# Mutations in a minibinder against Mycolicibacterium L-carnitine dehydrogenase

The target was L-carnitine dehydrogenase from Mycolicibacterium, possibly a single domain of it.

Target sequence: MTTAQTGAAGALRPSHHRVIDEWIDYNGHLNEGYFGVLFGRAVDDVLEQIGAGADYRRTSNCAVFSAEAHIRYLAEVPPRSQVEIRNCIIAAGAKLIVTWHKLYVDGKLCATEEVLGLHVDRTVGRVAPFPDDIRTRAAGFRVDPPTDAGRSIQVRDGGA

The site comprised a helical stretch from E32 to D44, a strand from F65 to Y73, and nearby residues including Y26, E76 and E113.

Starting binder, 86 residues: MFVKIKIKVKRGGNVISIVHMEKDIKNDEDLIGALINGLIIFKRYELAKKIPPVKIEILKNKEPKSIHKFKDGDDEVEIEIEREES

Co-folded model of the target and the binder:
């Protein structure tokens, strides 16, 4: 029954949120909920867990910017739903991180997101390597990519 | 109707952000909502506000593939929509 104790150091925490009505009505046209807000918060939650969150941004003047995302909308998420987003890191490089997110409502998978994050030194406005401690934490969470994850960065490498 | 959407944000001719989205849309609101959400995930709230004013141009287009552009200061947004007909 309690066989799951050995993996805790390498597991990212899920994100939990409630979808609120106020996010729906730029023009009254959003039927599917607030995927952009929820996934943005999920990415921030991952960044906090690897040490690249708010305190890091303030003290280092570096930040992880989402450069590319691939989103699949699989089922409706009504307003006021309780949402669980399960987060993982599927690539962890010197200057980049790729995260994968699965959004559940009542155990049903409703949406997925893959995000390419680039580490930027804002002092010079350029992509820069992560500090070693952040790289190590991100690598410790890394899992193999699922087969249906987007492959946006691989399109750029396919020509070589 | 199944759609594939690509939103590029450019600054000075350089692509600085890309969002790819895939969705079975049920109506026009689903399409517009997906576009708005795609910009919100990158916290581009000001660009997302540009979607409602241009929605008629986007919704009038019936081509299997269409490209829509608008600007906000130095940023240019390019929205590519691929529509799969039954």
């Amino acid at each position: 029954m309690t066989t799951a104790q050995t993996g805790a150091a390498g597991a990212l925490r899920p994100s939990h949120h409630r979808v609120i009505d106020e996010w729906i009505d730029y023009n009254g046209h959003l039927n599917e909920g607030y995927f952009g807000v929820l996934f943005g918060r999920a990415v921030d939650d991952v960044l906090e867990q690897i040490g690249a969150g708010a305190d890091y941004r303030r003290t280092s003047n570096c930040a992880v910017f989402s450069a590319e995302a691939h989103i699949r909308y699989l089922a409706e998420v009504p307003p006021r739903s309780q949402v669980e987003i399960r987060n993982c890191i599927i690539a962890a490089g010197a200057k980049l991180i790729v995260t994968w997110h699965k959004l559940y409502v009542d155990g049903k998978l409703c949406a997925t997101e893959e995000v390419l994050g680039l580490h930027v030194d804002r002092t010079v406005g350029r992509v820069a390597p992560f500090p070693d401690d952040i790289r190590t934490r991100a690598a410790g969470f890394r899992v193999d990519p699922p087969t249906d994850a987007g492959r946006s960065i691989q399109v750029r490498d396919g020509g070589a | 109707m199944f759609v594939k959407i690509k939103i590029k944000v450019k600054r000075g001719g350089n692509v600085i952000s890309i969002v790819h989205m895939e969705k079975d849309i049920k109506n026009d609101e689903d399409l517009i909502g997906a576009l708005i959400n795609g910009l919100i995930i990158f916290k581009r709230y000001e660009l997302a506000k540009k979607i409602p004013p241009v929605k008629i141009e986007i919704l009038k287009n019936k081509e299997p593939k269409s490209i829509h552009k608008f600007k906000d200061g130095d940023d240019e947004v390019e929205i590519e929509i691929e529509r799969e007909e039954s």

The binder's second strand paired with the target strand through backbone hydrogen bonds, and its first helix lay against the target helix. All structures and outcomes came from computer prediction rather than experiment. Mutations were made in the binder, and each design was built on and compared with the reference, the best design up to that point.

Design 1 carried K23R/I40F. K23 had formed a salt bridge with target E32 and touched Y73, while I40 had rested on target V37. The design came out behind in the prediction. R23 kept the lysine's contacts, but F40 lay against target G33, and several contacts elsewhere disappeared. The rigid ring may have fitted poorly between the helices.

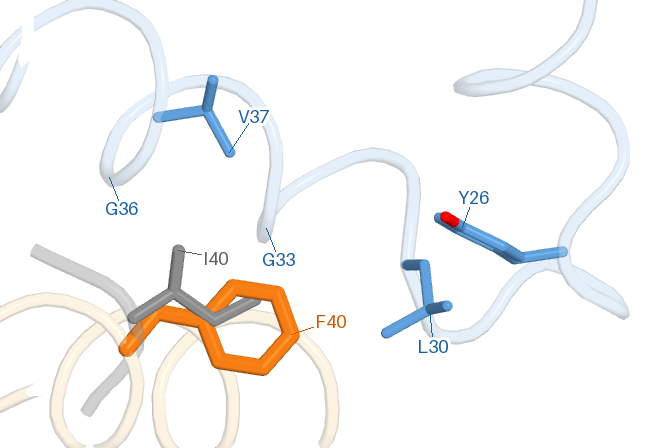
I40F near target G33, G36 and V37, with the old side chain in gray, the new one in orange and target residues in blue. Only one of the repeated predictions is pictured each time, with dashes for its possible hydrogen bonds; the description keeps to bonds found in a majority of the models.

Design 2 carried I18E/E22A in the pairing strand. Besides their backbone bonds, I18 had touched target E68 and E22 had hydrogen-bonded to target H70. The result was a predicted loss. E18 placed a negative charge beside E68, and A22 lost the bonds to H70 and the Y73 backbone. Repulsion or reduced pairing could have been responsible.

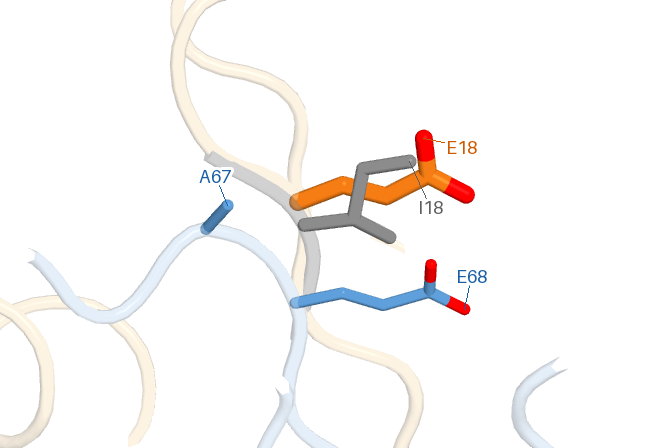
I18E with target A67 and E68.

Design 3 carried M21S/I41A. M21 had contacted target I71 and Y73, and helix residue I41 had reached target G36, F39 and E113. This design came out far ahead in the prediction and became the reference. S21 only grazed its neighbors, and A41 retained just G36. Smaller side chains may have let the binder settle closer, though neither mutation was tested alone.

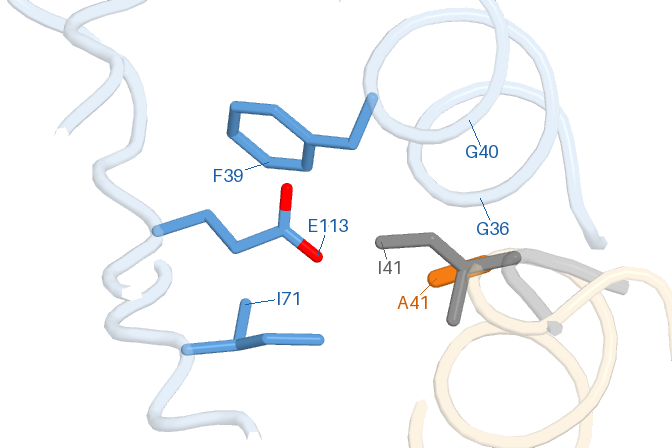
I41A with target G36, F39 and E113.

Design 4 carried D30Q/K43R. D30, in the helix, had sat near the like charge of target E76, and loop residue K43 had formed a salt bridge with target D44. A large predicted loss followed. The binder could not be placed reliably, so no contacts were available to explain it.

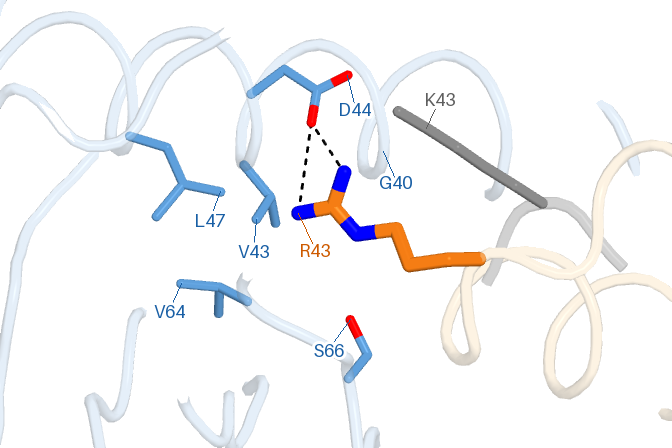
K43R with target G40, V43 and D44.

Design 5 carried K26Y/A41H/F42Y. Loop residue K26 had brushed target E76, A41 had touched target G36, and F42 had covered target S66 through A69. The design fell far behind in the prediction. H41 reached target A69, E113 and V115, but the binder shifted, neither tyrosine made lasting contact, and the salt bridge to target D44 broke. Bulk at position 41 plausibly displaced the helix.

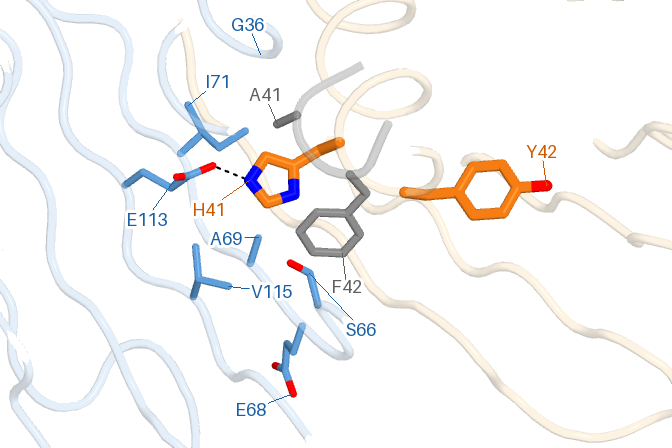
A41H/F42Y with target G36, S66, A69 and E113.

Design 6 carried I18T/A34M/F42L. I18 had paired with the backbone of target A67 and A69, helix residue A34 had scarcely reached target Y73, and F42 had lain across target S66 through A69. The combination gave a predicted gain and became the reference. T18 preserved the pairing, M34 packed against Y73, and L42 kept only S66, while binder S17 and V19 gained strand contacts. Methionine's reach and leucine's smaller size may both have helped.

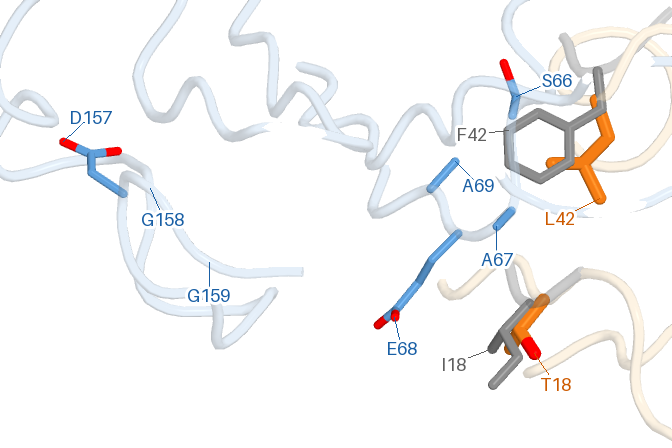
I18T/F42L with target S66, A67, E68 and A69.

Design 7 carried E29R/I32A/N37Q in the helix. Binder E29 and I32 had only skimmed target E32, and N37 had rested on target G33. The predicted loss was large. R29 formed a salt bridge with target E32, A32 made no stable contact, and Q37 hydrogen-bonded to target E32 and Y73, but the salt bridge to target D44 was lost. The longer residue at 37 may have wedged the helices apart.

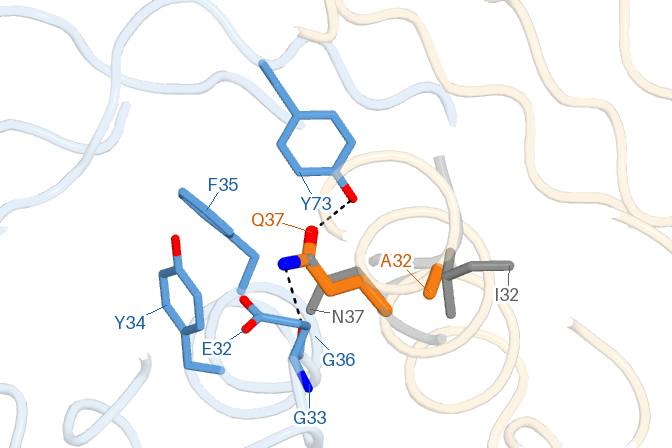
N37Q/I32A with target E32, G33, F35 and Y73.

Design 8 carried N37A/R44F. N37 had touched target G33, whereas loop residue R44 had no consistent partner. The design came out ahead in the prediction and became the reference. A37 kept the G33 contact, and F44, along with binder I16, packed against target F65. Alanine probably suited the close approach to glycine, and phenylalanine may have added a hydrophobic anchor, but their effects were not separated.

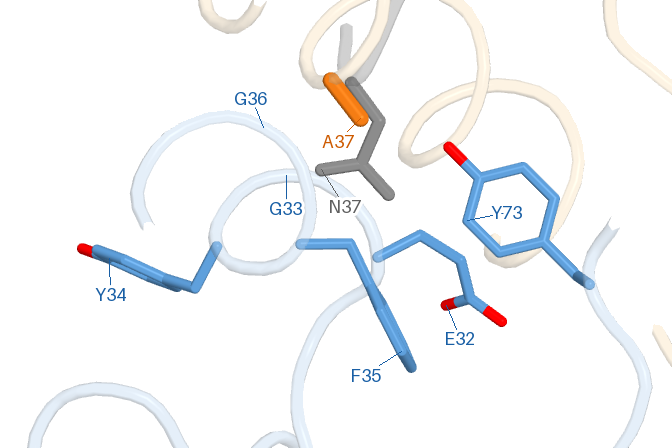
N37A with target E32, G33 and G36.

Design 9 carried S17A/K43R. Strand residue S17 had hydrogen-bonded to the target S66 backbone and touched A67, while K43 had engaged target G40 and D44. The prediction was essentially unchanged. A17 gave up the hydrogen bond, which thus seemed dispensable, and R43 reproduced the lysine's contacts. Arginine's tolerance here pointed to D30Q, or the different background, as the cause of the loss in design 4.

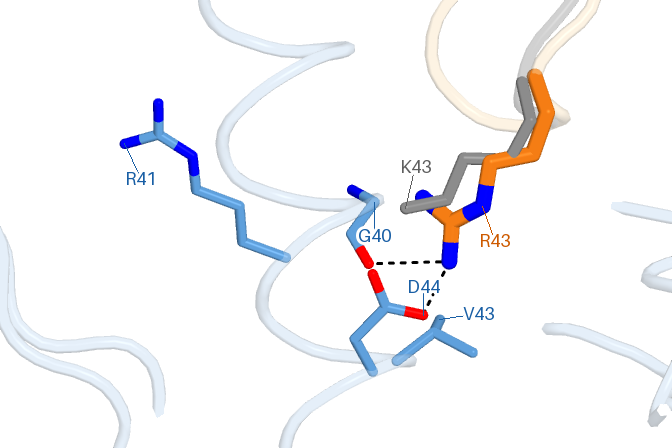
K43R with target G40 and D44.

Design 10 carried I16L/E29Q. Strand residue I16 had contacted target F65, and E29 had contacted target Y26. The design came out level with the reference. Both replacements kept those partners, suggesting that neither the exact branching at 16 nor the charge at 29 was essential.

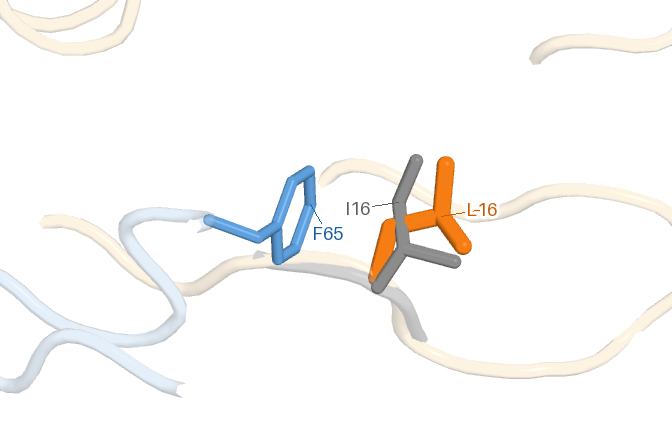
I16L with target F65.

Design 11 carried S21E/D30E. S21 had touched target I71, and D30 had lain near the acidic target residues E32 and E76. There was no clear predicted change. E21 added a hydrogen bond to target Y73, and E30 remained near the same negative charges. The cost of shedding water from glutamate may have offset the new bond.

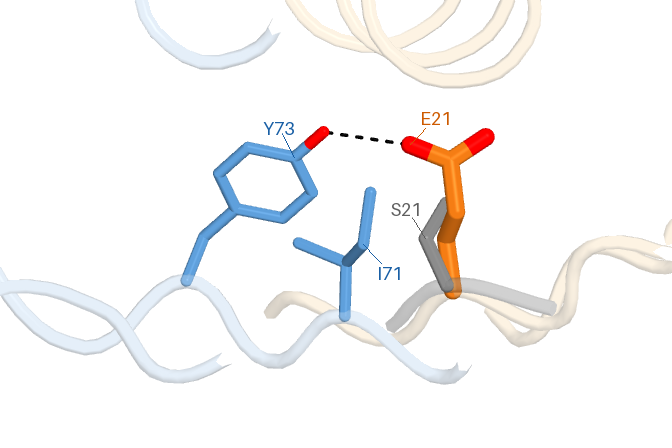
S21E with target I71 and Y73.

Design 12 carried S17P/A37L. S17 had contacted target S66 and A67, and A37 had sat against target G33. The prediction put this design far behind. P17 nearly lost contact, L37 pressed against target E32, G33, F35, G36 and Y73, and binder I16 left target F65. Proline, which lacks a backbone NH, may have distorted the strand, while leucine probably crowded the helices.

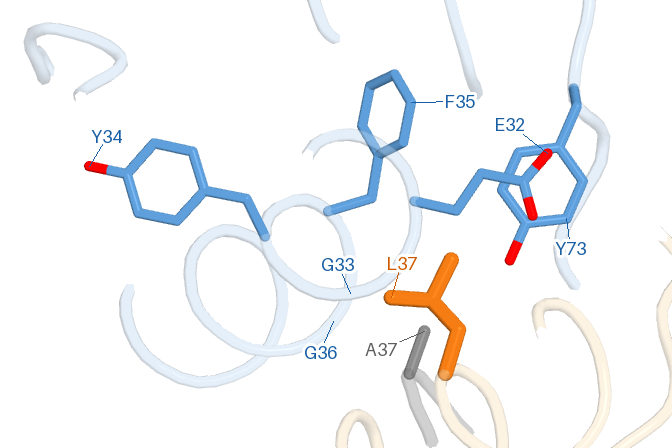
A37L with target E32, G33, F35, G36 and Y73.

Design 13 carried V19W/M34W/K43T. Strand residue V19 had lightly touched target A69 and I71, M34 had rested on target Y73, and K43 had engaged target G40 and D44. It produced a large predicted loss. No dependable binding arrangement emerged, leaving tryptophan crowding and removal of the positive charge as unconfirmed explanations.

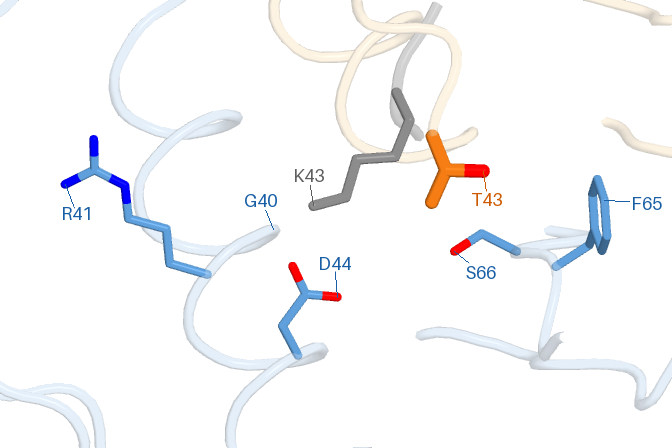
K43T with target G40, R41 and D44.

Design 14 carried S17E/V19L. S17 had contacted target S66 and A67, and V19 had made marginal contact with target A69 and I71. The design finished far behind in the prediction. L19 packed against both neighbors, but E17 hardly reached the target, and binder I16 and L42 lost target F65 and S66, respectively. The larger side chains may have lifted this end of the strand.

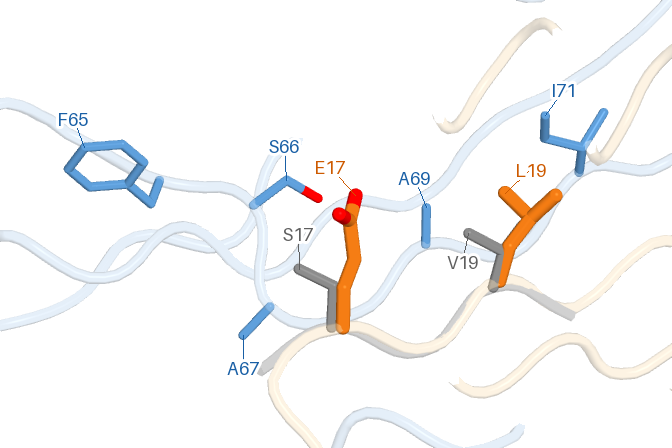
S17E/V19L with target S66, A67, A69 and I71.

Design 15 carried E29I/I40R. E29 had touched target Y26, and I40 had touched target G36 and V37. Neither a gain nor a loss was predicted. I29 stayed on Y26, while R40 lay along target G33 and G36 and hydrogen-bonded to the G33 backbone. Flexible arginine may have fitted where the phenylalanine of design 1 had not.

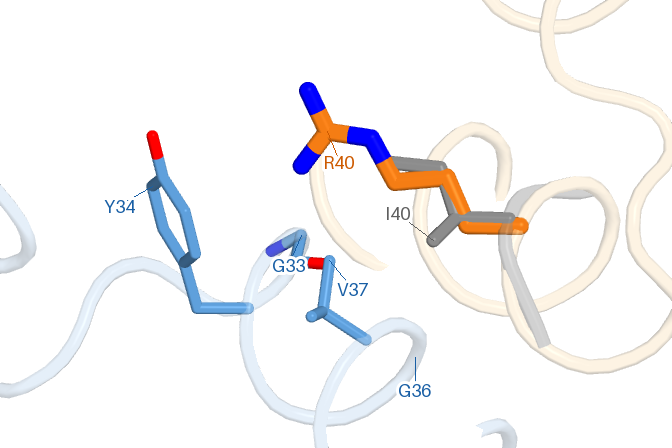
I40R with target G33, G36 and V37.

Design 16 carried S21F/E22Y/L42M. S21 had touched target I71, E22 had paired with the target strand and touched R72, and L42 had contacted target S66 and A69. A predicted loss resulted. F21 added target Y73, Y22 added H70 and M42 added E68, but binder K23 lost its salt bridge to target E76. The added bulk may have disturbed the fit, although the contacts did not single out a cause.

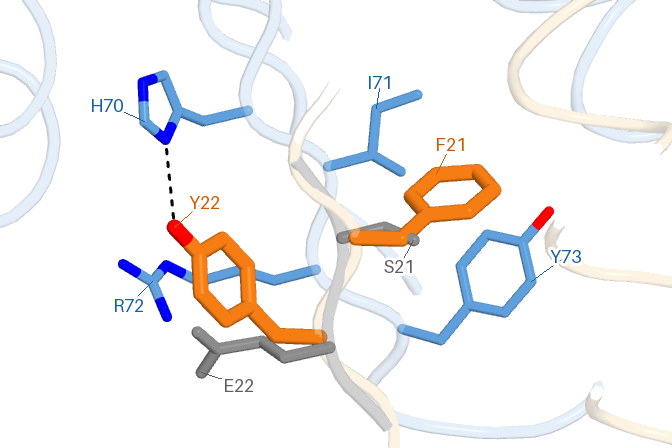
E22Y/S21F with target H70, I71, R72 and Y73.

Design 8 was the best overall, carrying I18T/M21S/A34M/N37A/I41A/F42L/R44F. It came out far ahead of the start, with a confidently predicted interface.

Final binder: MFVKIKIKVKRGGNVISTVHSEKDIKNDEDLIGMLIAGLIALKFYELAKKIPPVKIEILKNKEPKSIHKFKDGDDEVEIEIEREES

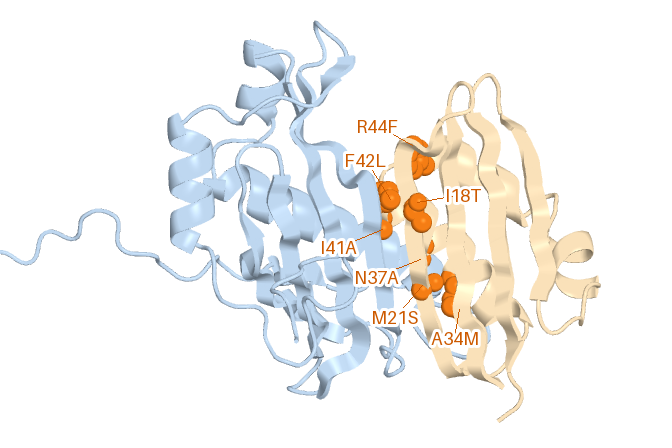
The final complex, with the target in pale blue, the binder in pale orange and side chains that differ from the start as orange spheres.

Overall, the predictions favored a binder that paired its backbone at 18, 20 and 22 with target A67 through Y73 and presented alanines at 37 and 41 to target G33 and G36. Around this core, they favored hydrophobic residues at binder 16 and 44 for target F65, methionine at 34 for target Y73, and leucine at 42 for target S66 and A69. Positive side chains at binder 23 and 43 complemented target E32, E76 and D44. Small residues suited binder 17 and 21, although glutamate was tolerated at 21, and 29 accepted varied substitutions. Because mutations came in groups, individual preferences remained inferences. The predictions argued against bulk at 19, 37 and 41, aromatic rings at 21 and 40, proline or glutamate at 17, and a negative charge at 18, even where a larger side chain made more contacts.